The starting design was an 89-residue helical minibinder directed at a putative PUA RNA-binding domain-containing protein from saccharomyceta, and it had no reliably predicted position on that target. All structures and binding outcomes described here came from computational prediction and were not measured.

Target sequence: MPLNFLGTSSNSGDPTQDWTNKLVGKTVSDSSHSETNFCKKDLPQQCRVIHPGMLVTKDFRPERLNVHVREDGIVSHVQHG

Starting design: ESLIERAKRLREEFLEYIDENQEALTPDELADSIFEREEDEDLAFLILFYVFAKIMGLSDEFAEEMYEEYKGNEKEARRFIKDFVKKHQ

The two are predicted to dock like this:
Amino acid sequence: MPLNFLGTSSNSGDPTQDWTNKLVGKTVSDSSHSETNFCKKDLPQQCRVIHPGMLVTKDFRPERLNVHVREDGIVSHVQHG
Amino acid sequence: ESLIERAKRLREEFLEYIDENQEALTPDELADSIFEREEDEDLAFLILFYVFAKIMGLSDEFAEEMYEEYKGNEKEARRFIKDFVKKHQ
């Protein structure tokens, strides 16, 4: 089995994986950080939170974090682009 | 400059604004932004459909067909875009 991508370490050197660990499974809101919420003020400056039904440009920006949320508001995945 | 050429130029300017100033837009936010800026209603509809089509990876011809179908019918145009985005997301 590949070890690197599925790694159990908390921090890698991969910013996308670091943000995945921080965000996936949580809501994003103005509320304080918790086990279930990420405070949106701590998102990086170049970031977009994408809800179902939003229009999103197809340009590529390697430093921009795309935070995809479900209808229930829970982050499903992130990627840079 | 024709109406088509003007709308395509303004589309490019608006796409730059989205990229720099908006993280993601609902269809209504997109339409509000365009109709607030453009007093010429025909131009506003053209820009709307050109921007929408570009974002969705659709052709200029598709945008022009939607303009012809929905021009003058802002409520119906907004509904079409909302439904289309949900269906193809």

Each round tested one or more replacements in the binder against the parent sequence, meaning the best design up to that point.

Round 1 introduced P27E/M56D/Q89V, and predicted binding was reduced. The replacements put acidic side chains in helices 2 and 3 and a valine at the C-terminus. Neither design could be placed on the target with confidence, so no contact explained the difference, and the starting design remained the parent sequence.

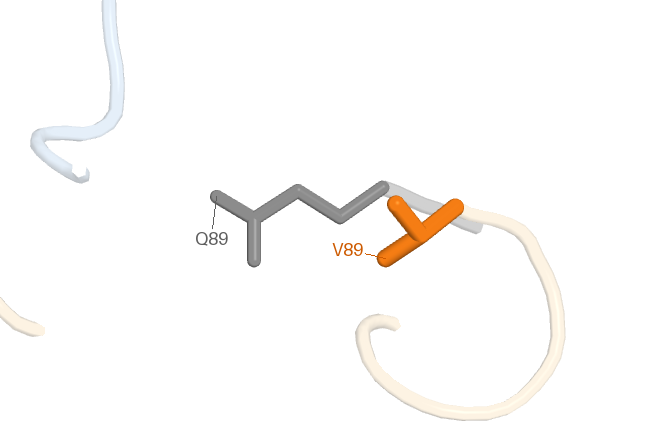
Q89V with the old binder laid onto the new pose and no target residue near enough to draw; close-ups show the old side chain in gray, the new one in orange and target residues in blue. The close-ups each come from a single predicted structure, whose polar contacts are dashed; the text goes by what most predictions agree on, which may be fewer bonds.

In round 2, P27K/L30M/I55L came out behind in the prediction. Helix 2 received a lysine and a methionine, while an isoleucine in helix 3 became its isomer, leucine. The binding mode was still uncertain, leaving no structural account of the loss, and the variant was dropped.

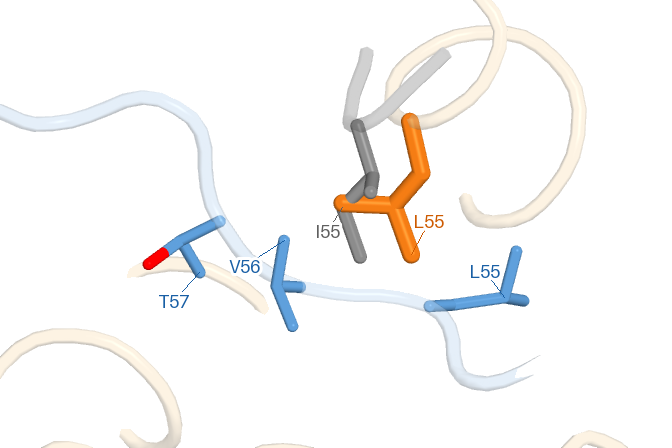
I55L shown with target L55, V56 and T57.

With I55M/M66A/I81M in round 3, the modelled interface improved. The binder now took up a defined position, with its M55 in helix 3 lying against target L55, V56 and T57. Methionine is unbranched and flexible, which may have let it follow the surface of this target loop. Binder A66 in helix 4 and M81 in helix 5 made no consistent contact with the target, although they could have acted through the fold. The gain belonged to the replacements as a set, and all three entered the parent sequence.

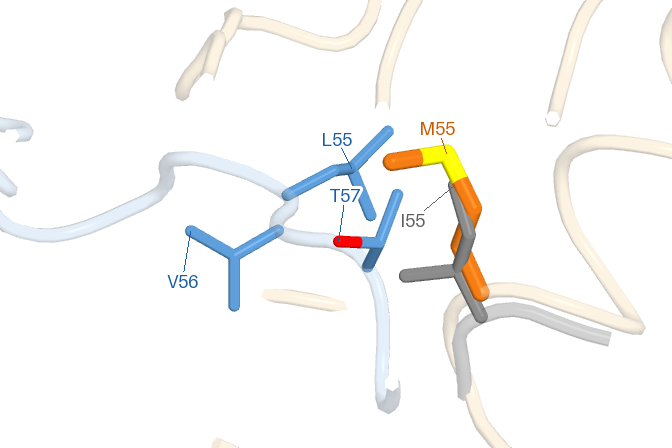
I55M shown with target L55, V56 and T57.

Round 4 tested P27G, which was expected to hurt binding. Binder P27 in helix 2 had rested against target L55, whereas the glycine variant had no dependable placement. Proline offers a nonpolar ring and restrains the backbone, and losing either property could have weakened the fit. The proline was kept.

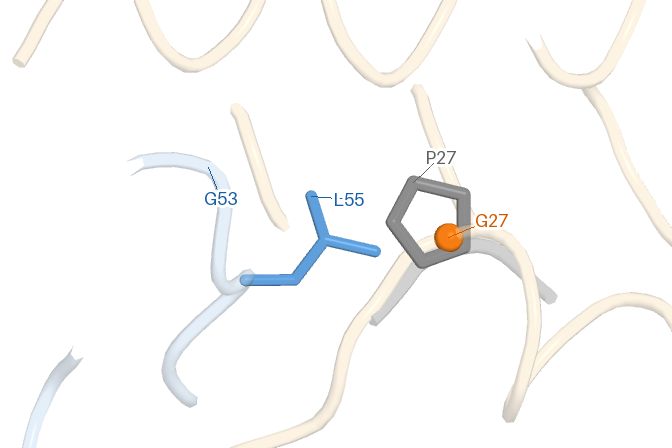
P27G shown with target G53 and L55.

I18H, in round 5, was predicted to destabilize the complex. Binder I18 in helix 1 had been in contact with target T57, but with histidine the binding mode became uncertain. A flat, polar ring was probably a poor substitute for an aliphatic side chain beside the threonine, so I18 stayed.

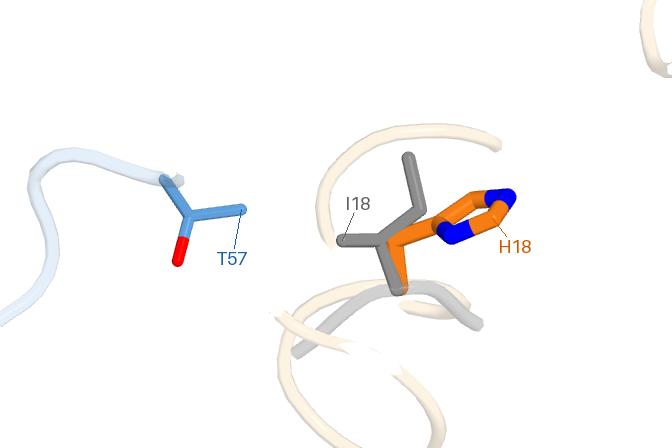
I18H shown with target T57.

Round 6 made the replacement K54D, and predicted binding was improved. Binder position 54 in helix 3 only grazed target K58, both before and after. Elsewhere, binder D19 in helix 1 gained a salt bridge with target R64. Exchanging a positive charge for a negative one may have eased repulsion from K58 and suited a site rich in basic residues, although D54 formed no salt bridge of its own. It was carried forward.

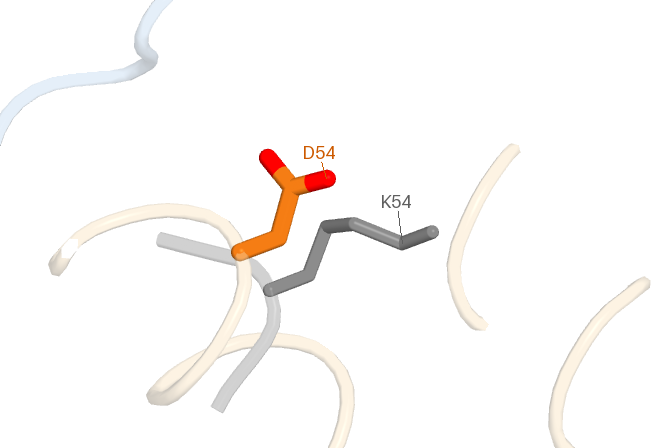
K54D, with no target residue near enough to draw.

Under L15M/A24K in round 7, the modelled interface deteriorated sharply. Binder L15 in helix 1 had made marginal contact with target T57, and A24, in the loop after that helix, had nestled against target I50 and M54. The variant could no longer be positioned reliably. A long, charged lysine seemed ill suited to the alanine's nonpolar site, but its effect was not separable from that of L15M. Neither was retained.

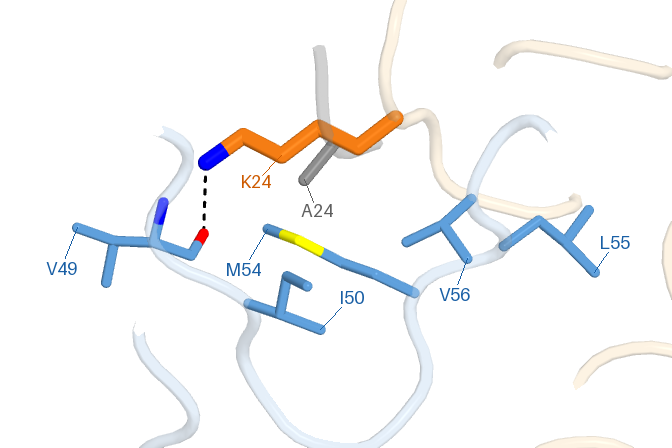
A24K shown with target V49, I50, M54, L55 and V56.

Round 8 paired L15F/L30R and came out far behind in the prediction. The binder's leucines had only brushed the target, L15 at T57 and L30, in helix 2, at L55, yet the defined binding mode disappeared. Such light contacts did not explain so large a loss. An aromatic ring or a new charge may have disturbed the binder's own helix packing, and both leucines were kept.

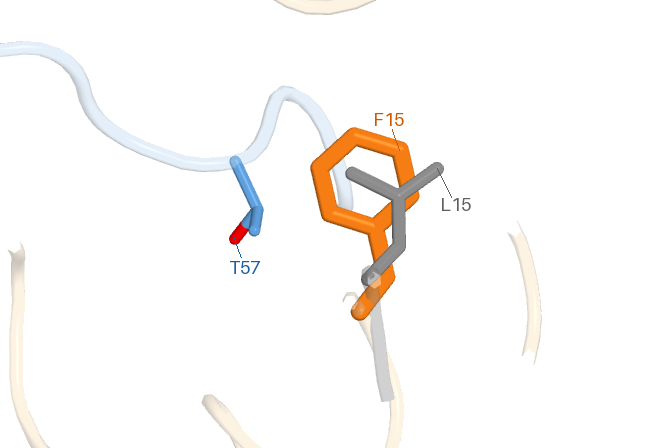
L15F shown with target T57, with the variant laid onto the earlier design's pose.

The reversion M55I in round 9 reduced predicted binding. Isoleucine still reached target L55 and V56 but lacked the methionine's contact with T57, and neighboring binder M56 lost its contact with target L55. This single replacement showed that methionine contributed in its own right, probably because its longer, unbranched side chain covered more of the target loop. It remained in the parent sequence.

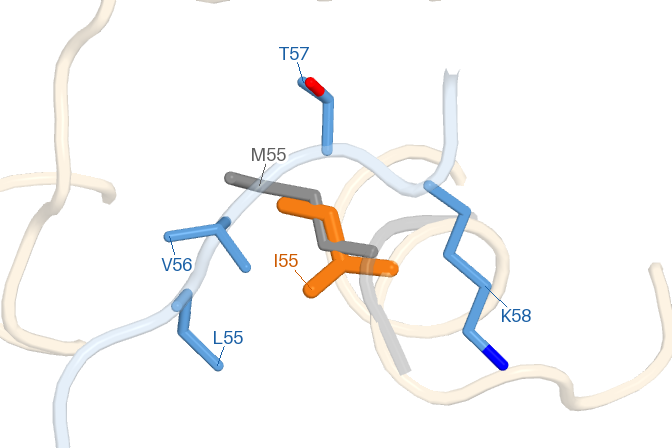
M55I shown with target L55, V56, T57 and K58.

In round 10, L25Y was predicted to destabilize the complex substantially. Binder L25, in the loop between helices 1 and 2, formed a main-chain hydrogen bond with the backbone of target L55, and tyrosine preserved it. The contacts therefore did not account for the result. The larger ring may have been hard to accommodate around the loop, and the replacement was discarded.

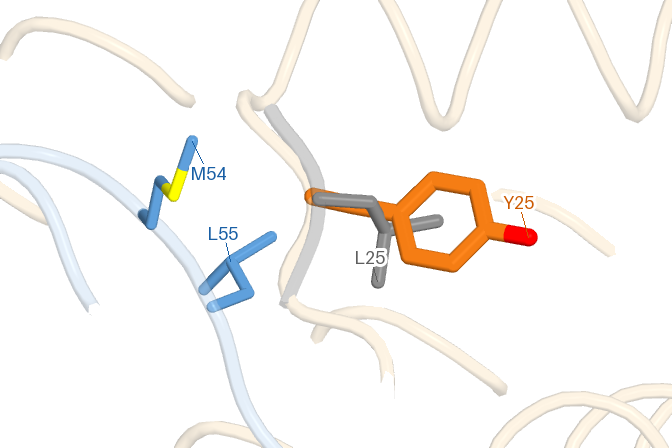
L25Y shown with target M54 and L55.

Round 11 introduced Q22N/E41P, and the modelled interface improved greatly. Binder Q22, in the loop after helix 1, had made no lasting contact with the target. N22 lay against target R48 and R64 and hydrogen-bonded to R64, while binder D19 gained a salt bridge with R48 and a backbone hydrogen bond to R64. Asparagine is one methylene shorter than glutamine, which plausibly set its amide at a better distance from the arginines. Position 41 in helix 3 had no consistent target contact in either form, but an indirect effect of the proline could not be excluded. Both replacements joined the parent sequence.

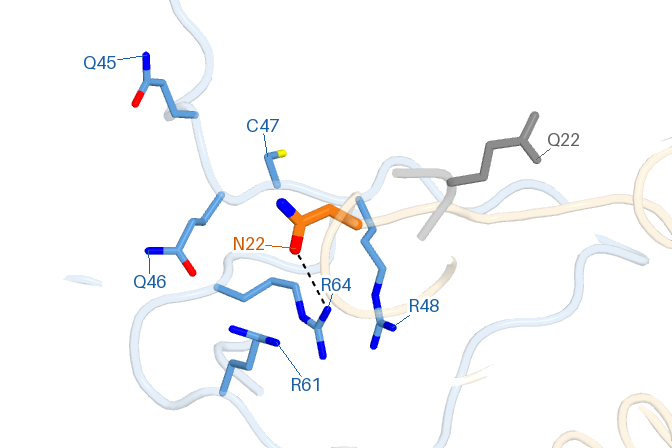
Q22N shown with target Q46, R48, R61 and R64, with the old binder laid onto the new pose.

With N22Q/L25F in round 12, predicted binding was greatly reduced. The restored glutamine contacted target Q46 in place of R48 and R64. Binder D19 lost its salt bridges with both arginines and its backbone hydrogen bond to R64, gaining only a backbone hydrogen bond to target R61. Binder F25 kept the main-chain bond to target L55. The changes were consistent with N22 organizing the polar contacts, but an aromatic residue at position 25 had already been costly by itself, so either replacement could have been responsible. The parent sequence stood.

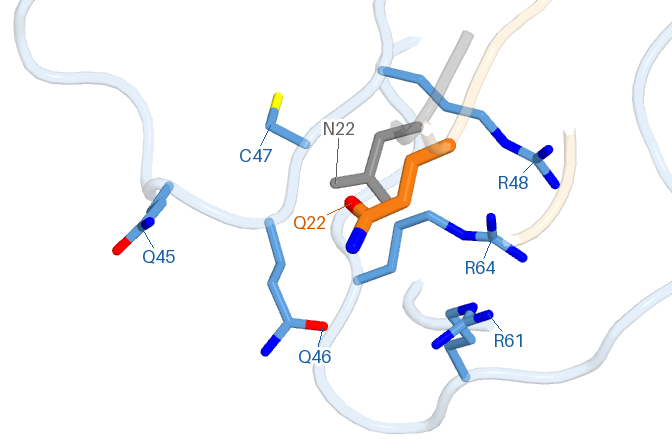
N22Q shown with target Q46, R48, R61 and R64.

Round 13 combined E20Q/A24Y/P27G, which was expected to hurt binding severely. Binder E20 in helix 1 had been at the edge of contact with target R61, A24 had sat against I50 and M54, and P27 against L55. The variant had no well-defined placement. It removed a negative charge near an arginine, put a large ring at the alanine's site and repeated the unfavorable P27G. Their shares could not be distinguished, and none was adopted.

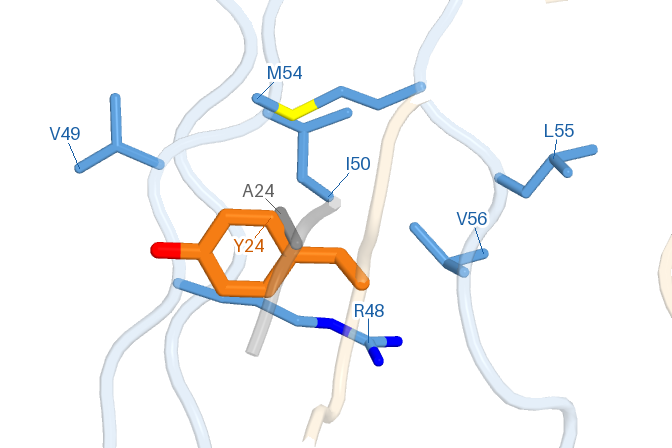
A24Y shown with target R48, I50, M54 and V56.

N22E/A24K, in round 14, left the design far behind in the prediction. Although its charge complemented the target's arginines, binder E22 held none of the asparagine's contacts with R48 and R64. Binder K24 still touched target M54 and hydrogen-bonded to the backbone of V49, but no longer lay against I50. Binder E23 picked up backbone hydrogen bonds with target R48 and T57, while D19 lost its salt bridges with R48 and R61 and its hydrogen bond to T57. The loop appeared to have shifted into an arrangement whose new bonds did not repay those lost, and the pair was rejected.

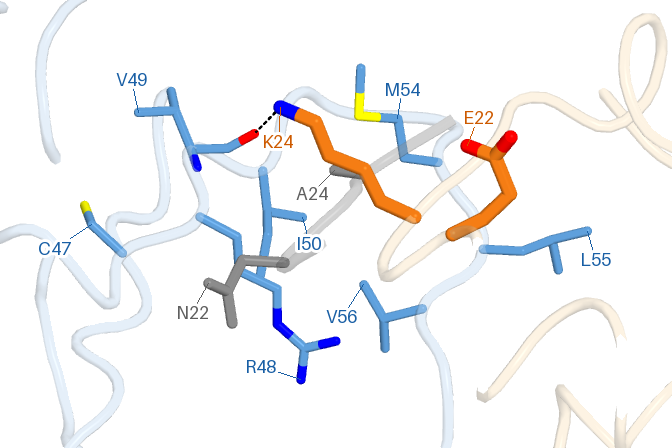
A24K and N22E shown with target R48, V49, I50 and M54.

In round 15, A24G caused a large deterioration of the modelled interface. Where alanine had fitted against target I50 and M54, glycine only skimmed M54, L55 and V56. Binder D19 lost its salt bridge with target R48 and its backbone hydrogen bond to R64, and N22 no longer lay against R64. A new contact between binder Q89 and target P52 did not compensate. Together with the lysine and tyrosine variants, this suggested a site sized for a methyl group, with alanine perhaps also steadying the loop. A24 was retained.

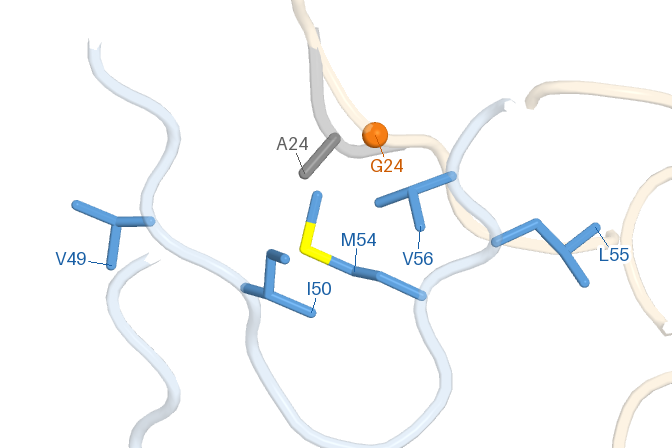
A24G shown with target I50, M54, L55 and V56.

Round 16 tested P27R/F52E, and the complex was predicted to be strongly destabilized. Binder P27 and F52, from helices 2 and 3, had both pressed against target L55, and the variant's position on the target was unresolved. Surrounding a leucine with charged side chains would remove hydrophobic contact and make burial costly, a likely explanation for the pair's effect. Neither replacement was kept.

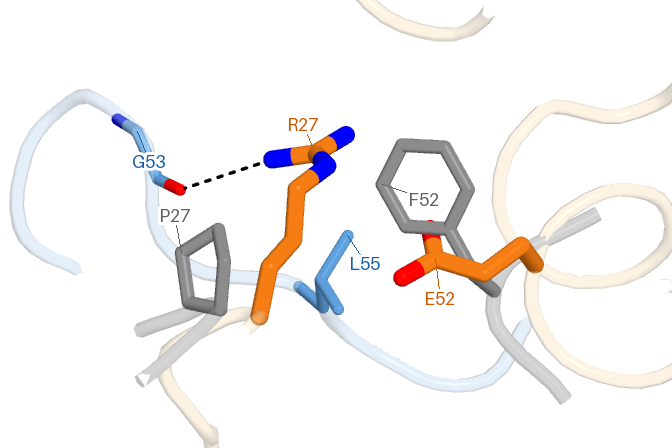
P27R and F52E shown with target G53 and L55.

N22H, in round 17, left predicted binding essentially unchanged. Histidine preserved the contact and hydrogen bond with target R64, while touching Q46 and R61 in place of R48. Its ring nitrogens can mimic the hydrogen bonding of an asparagine amide, which probably explained the tolerance. With no clear gain, N22 stayed.

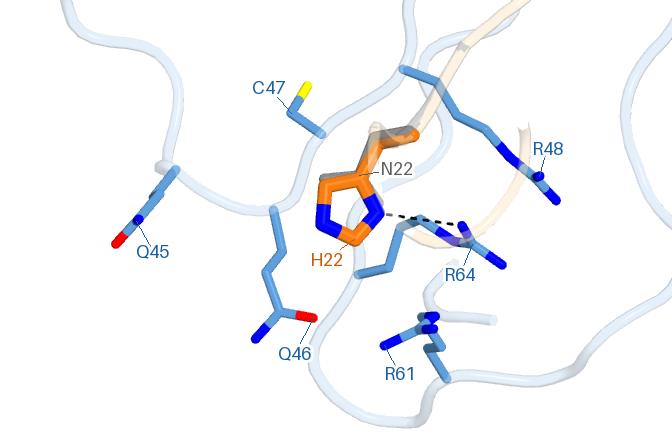
N22H shown with target Q46, R48, R61 and R64.

The best design overall was that of round 11, carrying Q22N/E41P/K54D/I55M/M66A/I81M relative to the start. It came out far ahead of the starting design in the prediction and had a confidently modelled interface.

Final design: ESLIERAKRLREEFLEYIDENNEALTPDELADSIFEREEDPDLAFLILFYVFADMMGLSDEFAEEAYEEYKGNEKEARRFMKDFVKKHQ

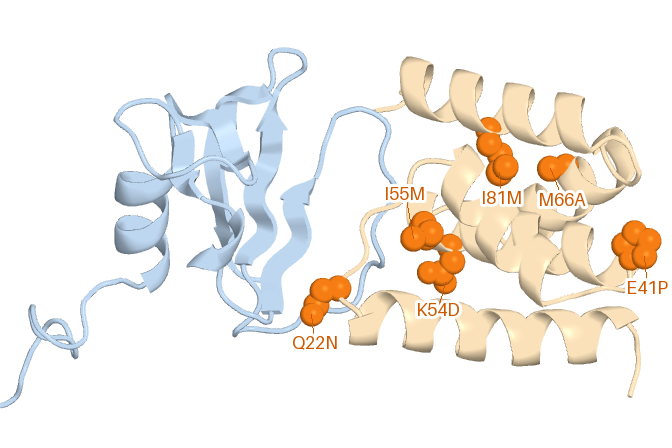
The whole final complex, with the target in pale blue, the binder in pale orange and the side chains that differ from the start as orange spheres.

The predictions favored a binder that covered the target's loop from G53 to T57, together with nearby I50, using closely fitting nonpolar side chains. Target L55 was central, contacted by binder P27, F52, M55 and M56 and hydrogen-bonded through its backbone to binder L25. The preferred residues were a flexible methionine at binder position 55 to reach target T57, an aliphatic isoleucine at 18 beside the same threonine, and a small alanine at 24 against target I50 and M54. Binder T26, V85 and Q89 added contacts around target G53 and M54, with Q89 hydrogen-bonding to their backbone.

At the adjoining basic patch, the predictions favored well-placed acidic and polar groups. Binder D19, which was never replaced, formed salt bridges with target R48, R61 and R64 and a hydrogen bond to T57, despite lying near the like-charged target D59. Binder position 22 was best served by asparagine or histidine hydrogen-bonding to R64, and position 54, near target K58, by aspartate rather than lysine. Single replacements argued against histidine at binder position 18, glycine at 24 or 27, tyrosine at 25 and isoleucine at 55. With less certainty, because they were tested only in combination, the predictions also disfavored glutamine or glutamate at 22, large side chains at 24 and charged residues around target L55.